# Shaping a minibinder against a Nocardia RNA polymerase subunit

The starting design is a 69-residue, three-helix minibinder. Its target is DNA-directed RNA polymerase subunit beta from Nocardia, possibly a single domain of it.

Target sequence: MAARHSFLTYRETYGFPVTLTGRQVVLQVGTVGVVTMPEPVGSVVQNLLQPAQLAGPVFADPKAGRWVFLVDGVPGISPAQQVILGEVGVRIPARAEEIALPLLSESGTGPGDERRWLWPPGYELPQPGAFLAEVLGAARRFDLRERVRALSW

Starting design: MSPEEAARIVREHRPKILEMLDSYIRFGRPPPGLEDFMPDSPNFQEFAEAARAKGMSEEEIEEIREGLR

Structure prediction before any mutation:
């Protein structure tokens, strides 16, 4: 069963805290943290992370229209940061939340609505504080651009 | 400064500020050729004065300034 193969690989090869739940492999958020955002935001953030050497594992969730970034622990955020992130749709799942991971199927190609890795899970997890700083910078500029565009002059 | 003059200045400078923000979003840096709109430039100071005359708070003006750094 493809889910059992993926579960063993995530646990044994990548060391991710995963459980097998029916036909899904779910990551338990904690020692591996997660930051999710809409696909348009995620693509911009990824372009900024690479030159900053903060690119790590990321997968697309096409059914949700979101990109899911993995980091080395749950980022801490202030209430003010939470507002900024919320304006652009960035979410940070809490410790103990469960996130469904892509299946590592032998076929590799499935329906276009399945989760898929954009940057492989074997890559080093970025430090959550530095990662969040890049995301916050992008989020602030996204929000500011819309506010400047909307100004009634 | 008159409200009409402030509106003209803001209308003139807004596209440049948007272009700078778009470049920071896309490339992480300001576009070439807009150095005269950097946050400490006379052009930004003119925008800030006009925006203030239109009732924009100092906090919001500073947010725009920081977004262009």
């Amino acid at each position: 069963m493809a889910a059992r193969h993926s579960f063993l690989t995530y646990r044994e090869t990548y060391g991710f805290p995963v459980t097998l739940t029916g036909r899904q492999v779910v990551l338990q958020v904690g020692t591996v943290g997660v930051v999710t955002m809409p696909e348009p935001v995620g693509s911009v953030v990824q372009n900024l992370l690479q030159p900053a050497q903060l690119a790590g594992p990321v997968f697309a969730d096409p059914k949700a229209g979101r990109w899911v970034f993995l980091v080395d622990g749950v980022p801490g955020i202030s209430p003010a940061q939470q507002v900024i992130l919320g304006e652009v749709g960035v979410r940070i799942p809490a410790r103990a939340e469960e996130i469904a991971l892509p299946l590592l199927s032998e076929s590799g190609t499935g329906p276009g609505d399945e989760r898929r890795w954009l940057w492989p899970p074997g890559y080093e997890l970025p430090q959550p504080g530095a990662f969040l700083a890049e995301v916050l910078g992008a989020a602030r500029r996204f929000d500011l651009r819309e506010r400047v565009r909307a100004l009634s002059w | 400064m008159s409200p009409e003059e402030a509106a003209r200045i803001v209308r003139e400078h807004r596209p440049k500020i948007l272009e700078m923000l778009d470049s920071y979003i896309r490339f992480g840096r300001p576009p070439p050729g807009l150095e005269d709109f950097m946050p400490d430039s006379p052009n930004f100071q003119e925008f800030a004065e006009a925006a203030r005359a239109k009732g924009m708070s100092e906090e919001e003006i500073e947010e725009i300034r920081e977004g262009l750094r």

All structures and outcomes here are computed predictions, not laboratory measurements.

Binder helix 1 lies along a helix near the target's C-terminus. R14, I17 and L18 gather around target V148, while I25 rests against target V44, R141, F142 and R145. From helix 3, E60 and E63 form salt bridges with target R147.

Residues belong to the binder unless labelled as the target's. Each variant is built on and compared with the parent, the best design so far.

## Variant 1: A51L, I64F, E66D

A51 in helix 2 has no stable contact. In helix 3, I64 touches target V148 and E66 grazes target R141. The substitutions are predicted to boost binding and are carried forward. L51 replaces M56 against target L151, and F64 spans target L144 and V148. The larger side chains probably bury more hydrophobic surface, though their contributions cannot be separated.

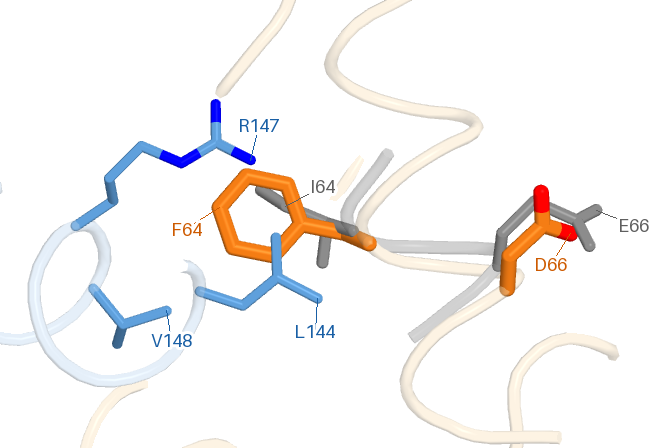
I64F and E66D with target L144, R147 and V148 (old side chains gray, new ones orange, target residues blue). These views use one predicted model apiece and draw its polar contacts as dashes; some don't hold up in repeat predictions, and the text doesn't count them.

## Variant 2: R14L, S23A, Y24L

In helix 1, R14 touches target V148 and hydrogen-bonds to the backbone of target L151, S23 has no lasting contact, and Y24 meets target R141. This variant is predicted to diminish binding, so the parent stays. Both leucines retain the packing, but L14 cannot supply arginine's hydrogen bond, which may hold the target's tail in place.

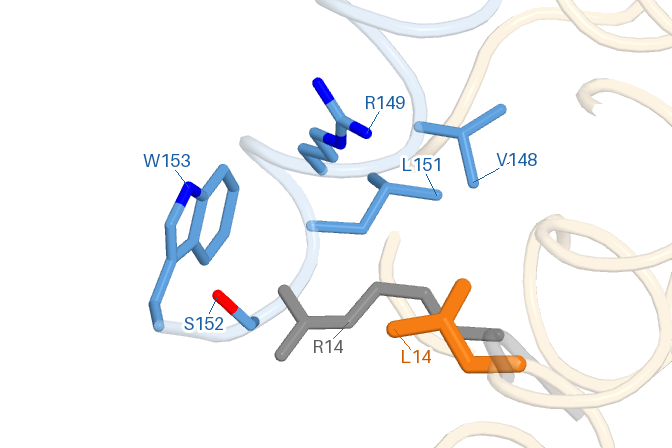
R14L with target V148, R149, L151 and W153.

## Variant 3: R14Y, Y24A

Tyrosine now replaces the hydrogen-bonding R14, and alanine replaces the ring against target R141. The pair is predicted to diminish binding greatly. No reliable pose emerges, so contacts cannot show why.

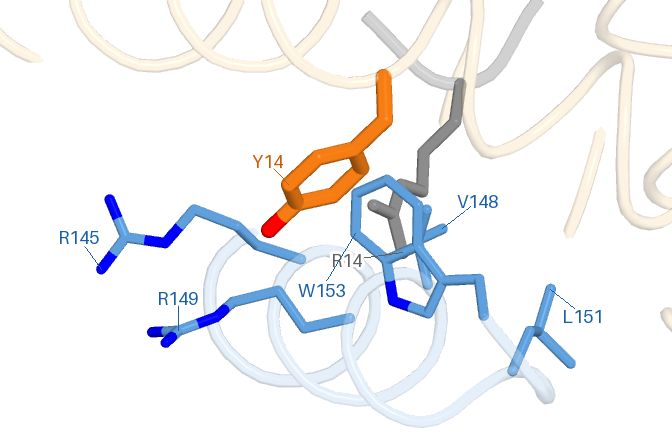
R14Y with target V148, R149 and L151.

## Variant 4: L51E, F64W

L51 rests on target L151, and F64 on target L144 and V148. These replacements are predicted to diminish binding sharply and leave the pose uncertain. A charge beside leucine, an oversized ring, or both may disrupt the hydrophobic packing.

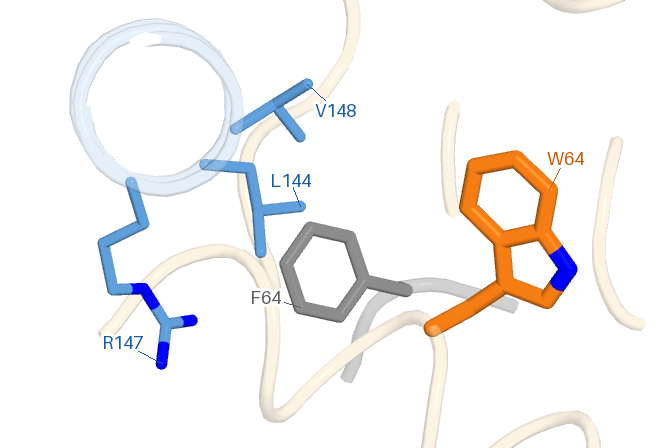
F64W laid onto the parent's pose, with target L144, R147 and V148.

## Variant 5: Y24F, F64I

Y24, against target R141, loses its hydroxyl, while F64, against target L144 and V148, reverts to isoleucine. Predicted binding is essentially unchanged, and the parent stays. F24 still meets target R141, and I64 retains target V148. Both the hydroxyl and the ring at 64 appear dispensable, hinting that A51L mattered in variant 1.

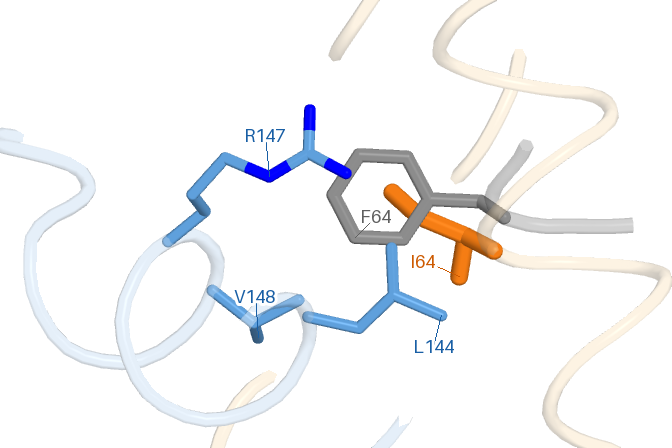
F64I with target L144, R147 and V148.

## Variant 6: Y24I, I25M

Y24 lies against target R141, and I25 sits among target V44, R141, F142 and R145. Together the substitutions are predicted to boost binding, giving a new parent. The packing persists, and the backbones of M25 and R26 now hydrogen-bond to target N47. Flexible, unbranched methionine may let the helix end settle into place, although I24 could also contribute.

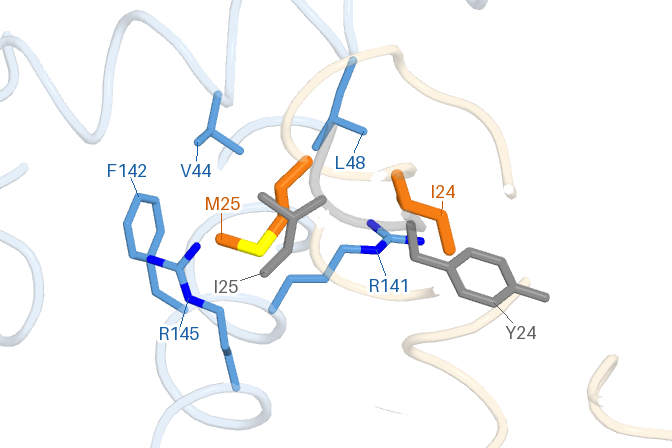
I25M and Y24I with target V44, R141, F142 and R145.

## Variant 7: R11E, M25I, F64R

R11 in helix 1 grazes target W153, M25 bonds to target N47, and F64 touches target L144, R147 and V148. The combination is predicted to diminish binding severely. Both bonds to target N47 disappear, and R64 sits near target R147. Lost hydrogen bonds and charge repulsion are both plausible causes.

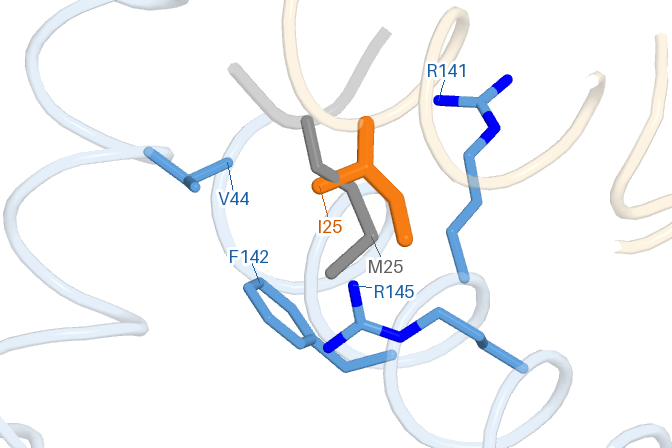
M25I with target V44, R141, F142 and R145.

## Variant 8: R11L, F27L

R11 and F27, both in helix 1, only brush target W153 and N47, respectively. Predicted binding holds about level, and the parent is retained. Neither leucine makes a stable contact, suggesting that those light touches contribute little.

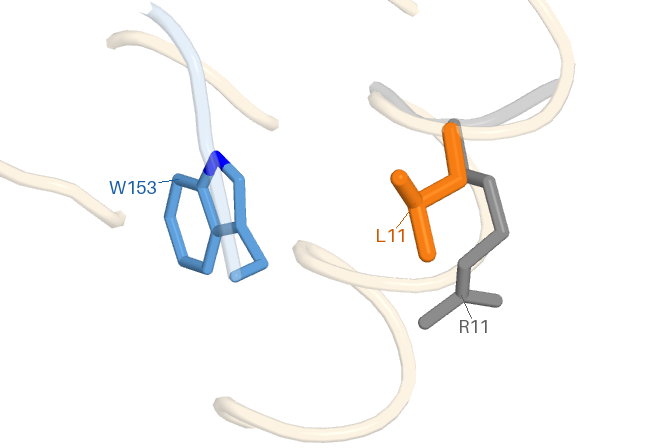
R11L with target W153.

## Variant 9: M25Y, G28D

M25 occupies the site around target V44 and F142, while G28 in the following loop skims target N47, L48 and P51. These substitutions are predicted to diminish binding greatly. The pose is unresolved, but either bulkier residue might crowd this corner.

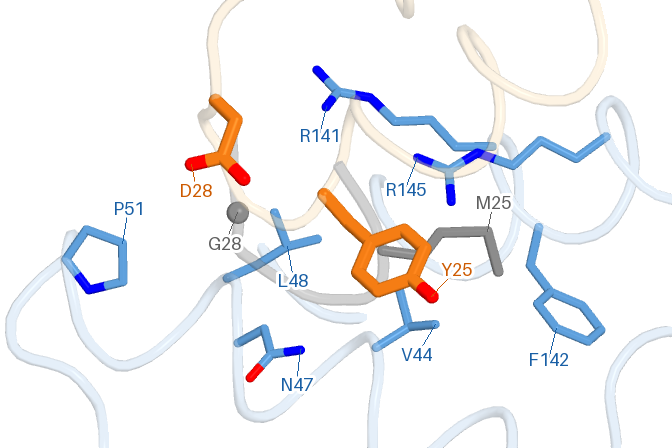
M25Y and G28D with target V44, N47, L48, P51 and F142.

## Variant 10: R26L, L51Y, F64V

The R26 backbone bonds to target N47, L51 touches target L151, and F64 covers target L144, R147 and V148. Changing all three is predicted to diminish binding steeply, with no dependable pose. Enlarging one hydrophobic residue while shrinking another may spoil the fit.

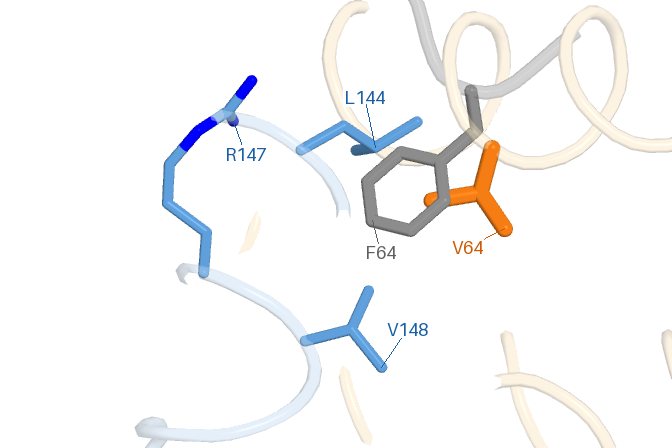
F64V with target L144, R147 and V148.

## Variant 11: E63F, F64M

E63 forms a salt bridge with target R147, beside F64 on target L144, R147 and V148. Predicted binding scarcely moves, so the parent stays. F63 lies against target R140, D143 and L144, while M64 retains only target L144. The new packing may offset the lost contacts.

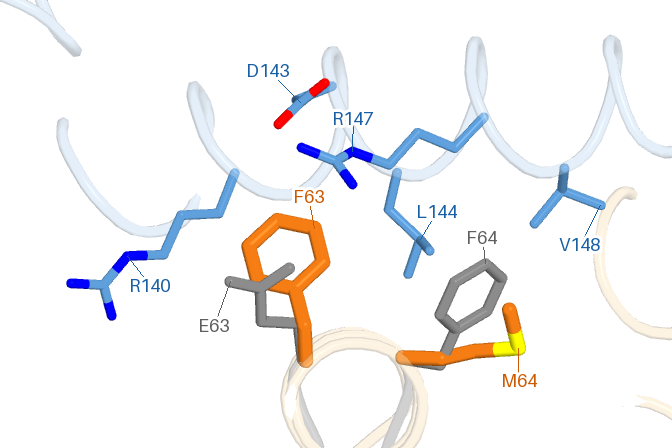
F64M and E63F with target R140, D143, L144 and R147.

## Variant 12: R11V, R14W

R11 lightly touches target W153, and R14 engages target V148 and the backbone of target L151. This pair is predicted to diminish binding greatly. No pose is convincing, but since variant 8 tolerates losing R11, suspicion falls on R14W.

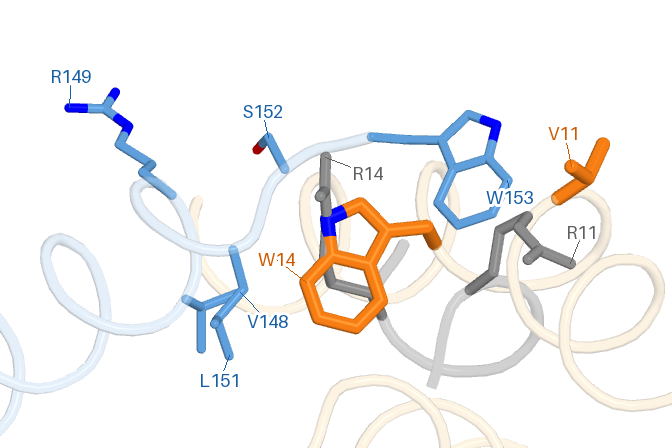
R14W and R11V with target V148, L151 and W153.

## Variant 13: R11H, R14F, E63D

The same arginines beside the target's tail change, along with E63, the partner of target R147. The variant is predicted to diminish binding sharply. D63 keeps the salt bridge, and F14 touches target V148 and L151, but the hydrogen bond vanishes, as do contacts from A7, V10 and I17. Packing alone apparently cannot replace R14.

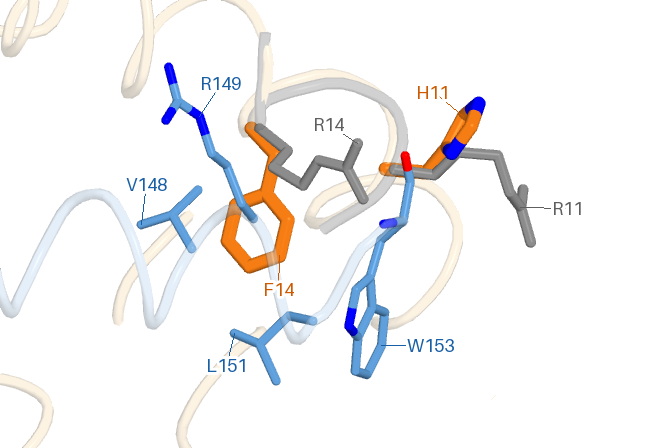
R14F and R11H with target V148, L151 and W153.

## Variant 14: E60D, G67W

In helix 3, E60 grazes target R147 and the G67 backbone hydrogen-bonds to target R141. The substitutions are predicted to diminish binding severely. The binder shifts: D60 gains a salt bridge to target R147 and W67 leans on target R141, but the backbone bond and some helix 1 packing are lost. Tryptophan's bulk may force the move.

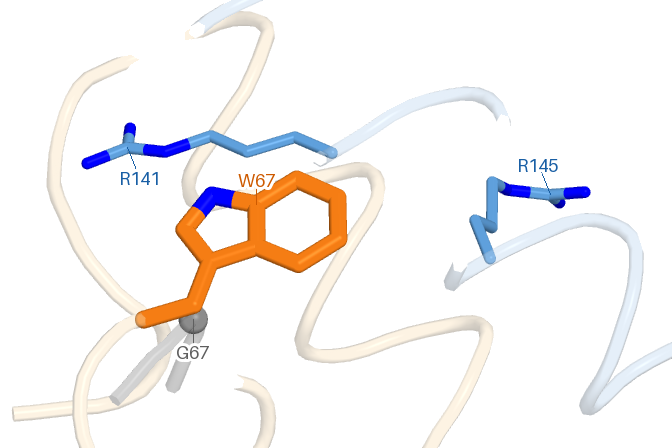
G67W with target R141 and R145, the parent laid onto the new pose.

## Variant 15: R26I, F64A

R26 bonds through its backbone to target N47, and F64 contacts target L144, R147 and V148. Replacing them is predicted to diminish binding greatly. I26 preserves the bond, whereas A64 reaches only target L144. The tolerated M64 does likewise, so alanine's small volume is a likelier explanation than any particular lost contact.

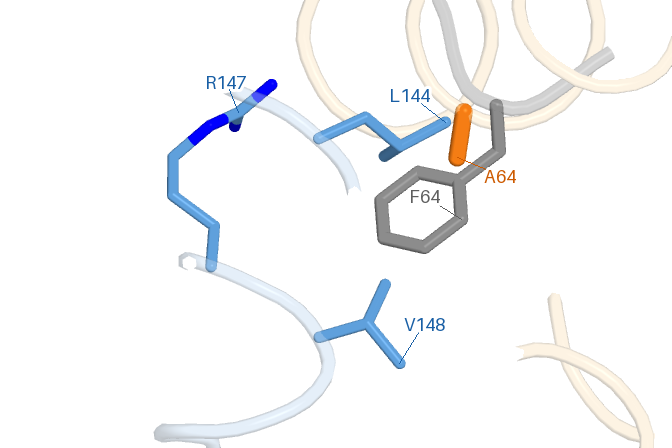
F64A with target L144, R147 and V148.

## Variant 16: D22Q, M38R

D22 in helix 1 now only brushes target R145, and loop residue M38 has no stable contact. The pair is predicted to boost binding and is carried forward. Q22 grazes target R145 and R149, and R38 makes no lasting contact, so their contacts do not explain the gain.

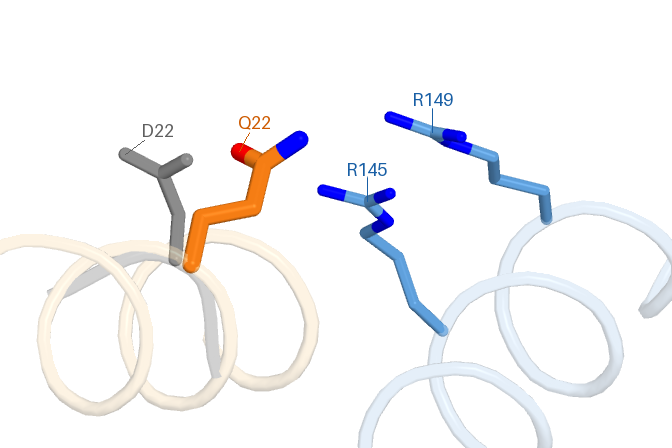
D22Q with target R145 and R149.

## Variant 17: Q22D, E63L

Q22, near target R145 and R149, reverts to aspartate, and E63, paired with target R147, becomes leucine. This is predicted to diminish binding. L63 loses the salt bridge and merely skims target L144, apparently lacking the compensating packing of F63. The reversion may also contribute.

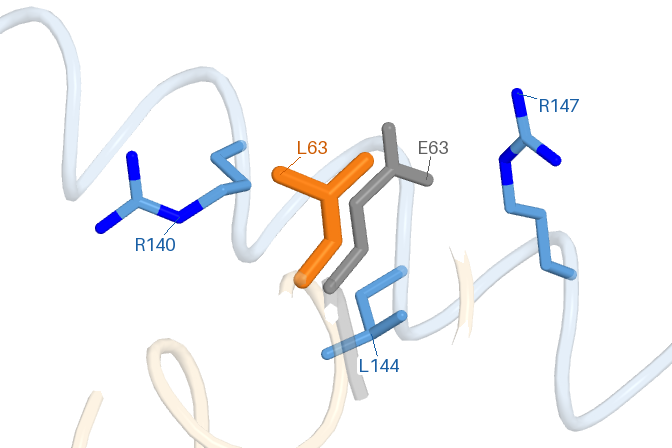
E63L with target R140, L144 and R147.

## Variant 18: I24Y, M25I

I24, against target R141, and M25, bonded to target N47, return to their starting identities. The reversal is predicted to diminish binding greatly. Both positions keep their packing partners, but I25 lacks the bond to target N47, supporting the interpretation of variant 6.

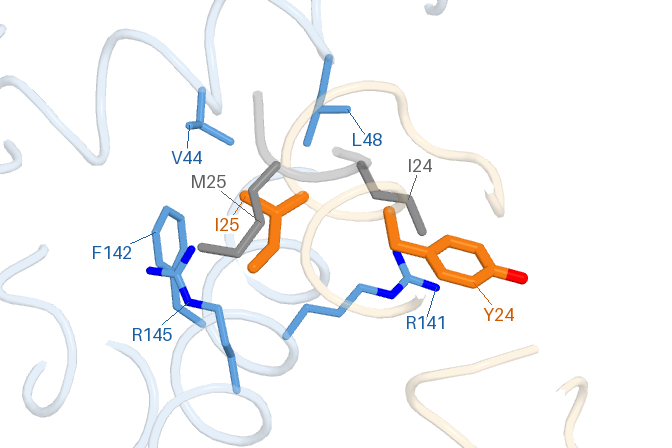
M25I and I24Y with target V44, R141, F142 and R145.

## What this target wants from a binder

The best design is variant 16, carrying D22Q, Y24I, I25M, M38R, A51L, I64F and E66D. It is predicted to boost binding greatly over the start, with a confidently modelled interface.

Final design: MSPEEAARIVREHRPKILEMLQSIMRFGRPPPGLEDFRPDSPNFQEFAEALRAKGMSEEEIEEFRDGLR

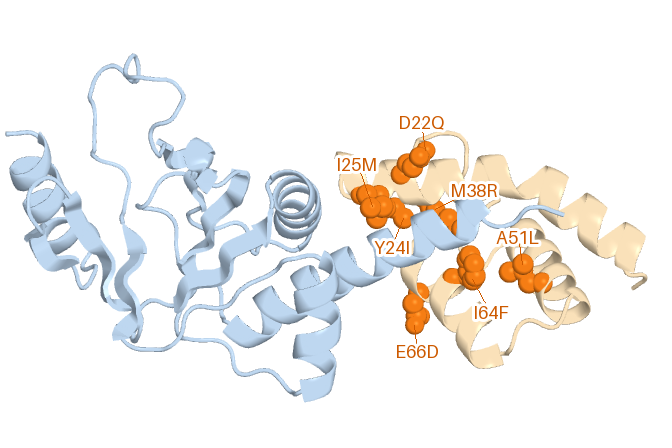
The final complex, with the target pale blue, the binder pale orange and side chains that differ from the start as orange spheres.

The predictions favor a hydrophobic face held by hydrogen bonds at both ends. V10, I17, L18, L21, F47, L51 and F64 cover target L144, V148, L151 and W153. Leucine suits position 51, and position 64 favors phenylalanine, with isoleucine or methionine tolerated in the combinations tried.

At one end, arginine is favored at 14, where it bonds to the backbone of the target's tail. At the other, I24 with M25 is favored, accompanied by backbone bonds to target N47. Glutamates at 60 and 63 complement target R147, though aromatic packing at 63 may substitute, and glycine at 67 bonds to target R141. Q22 and R38 are favored together for unclear reasons.

The predictions disfavor hydrophobic or aromatic replacements for R14, glutamate or tyrosine at 51, small, charged or oversized residues at 64, and added bulk at 25, 28 or 67. Because every variant combines substitutions, these single-position preferences remain inferences.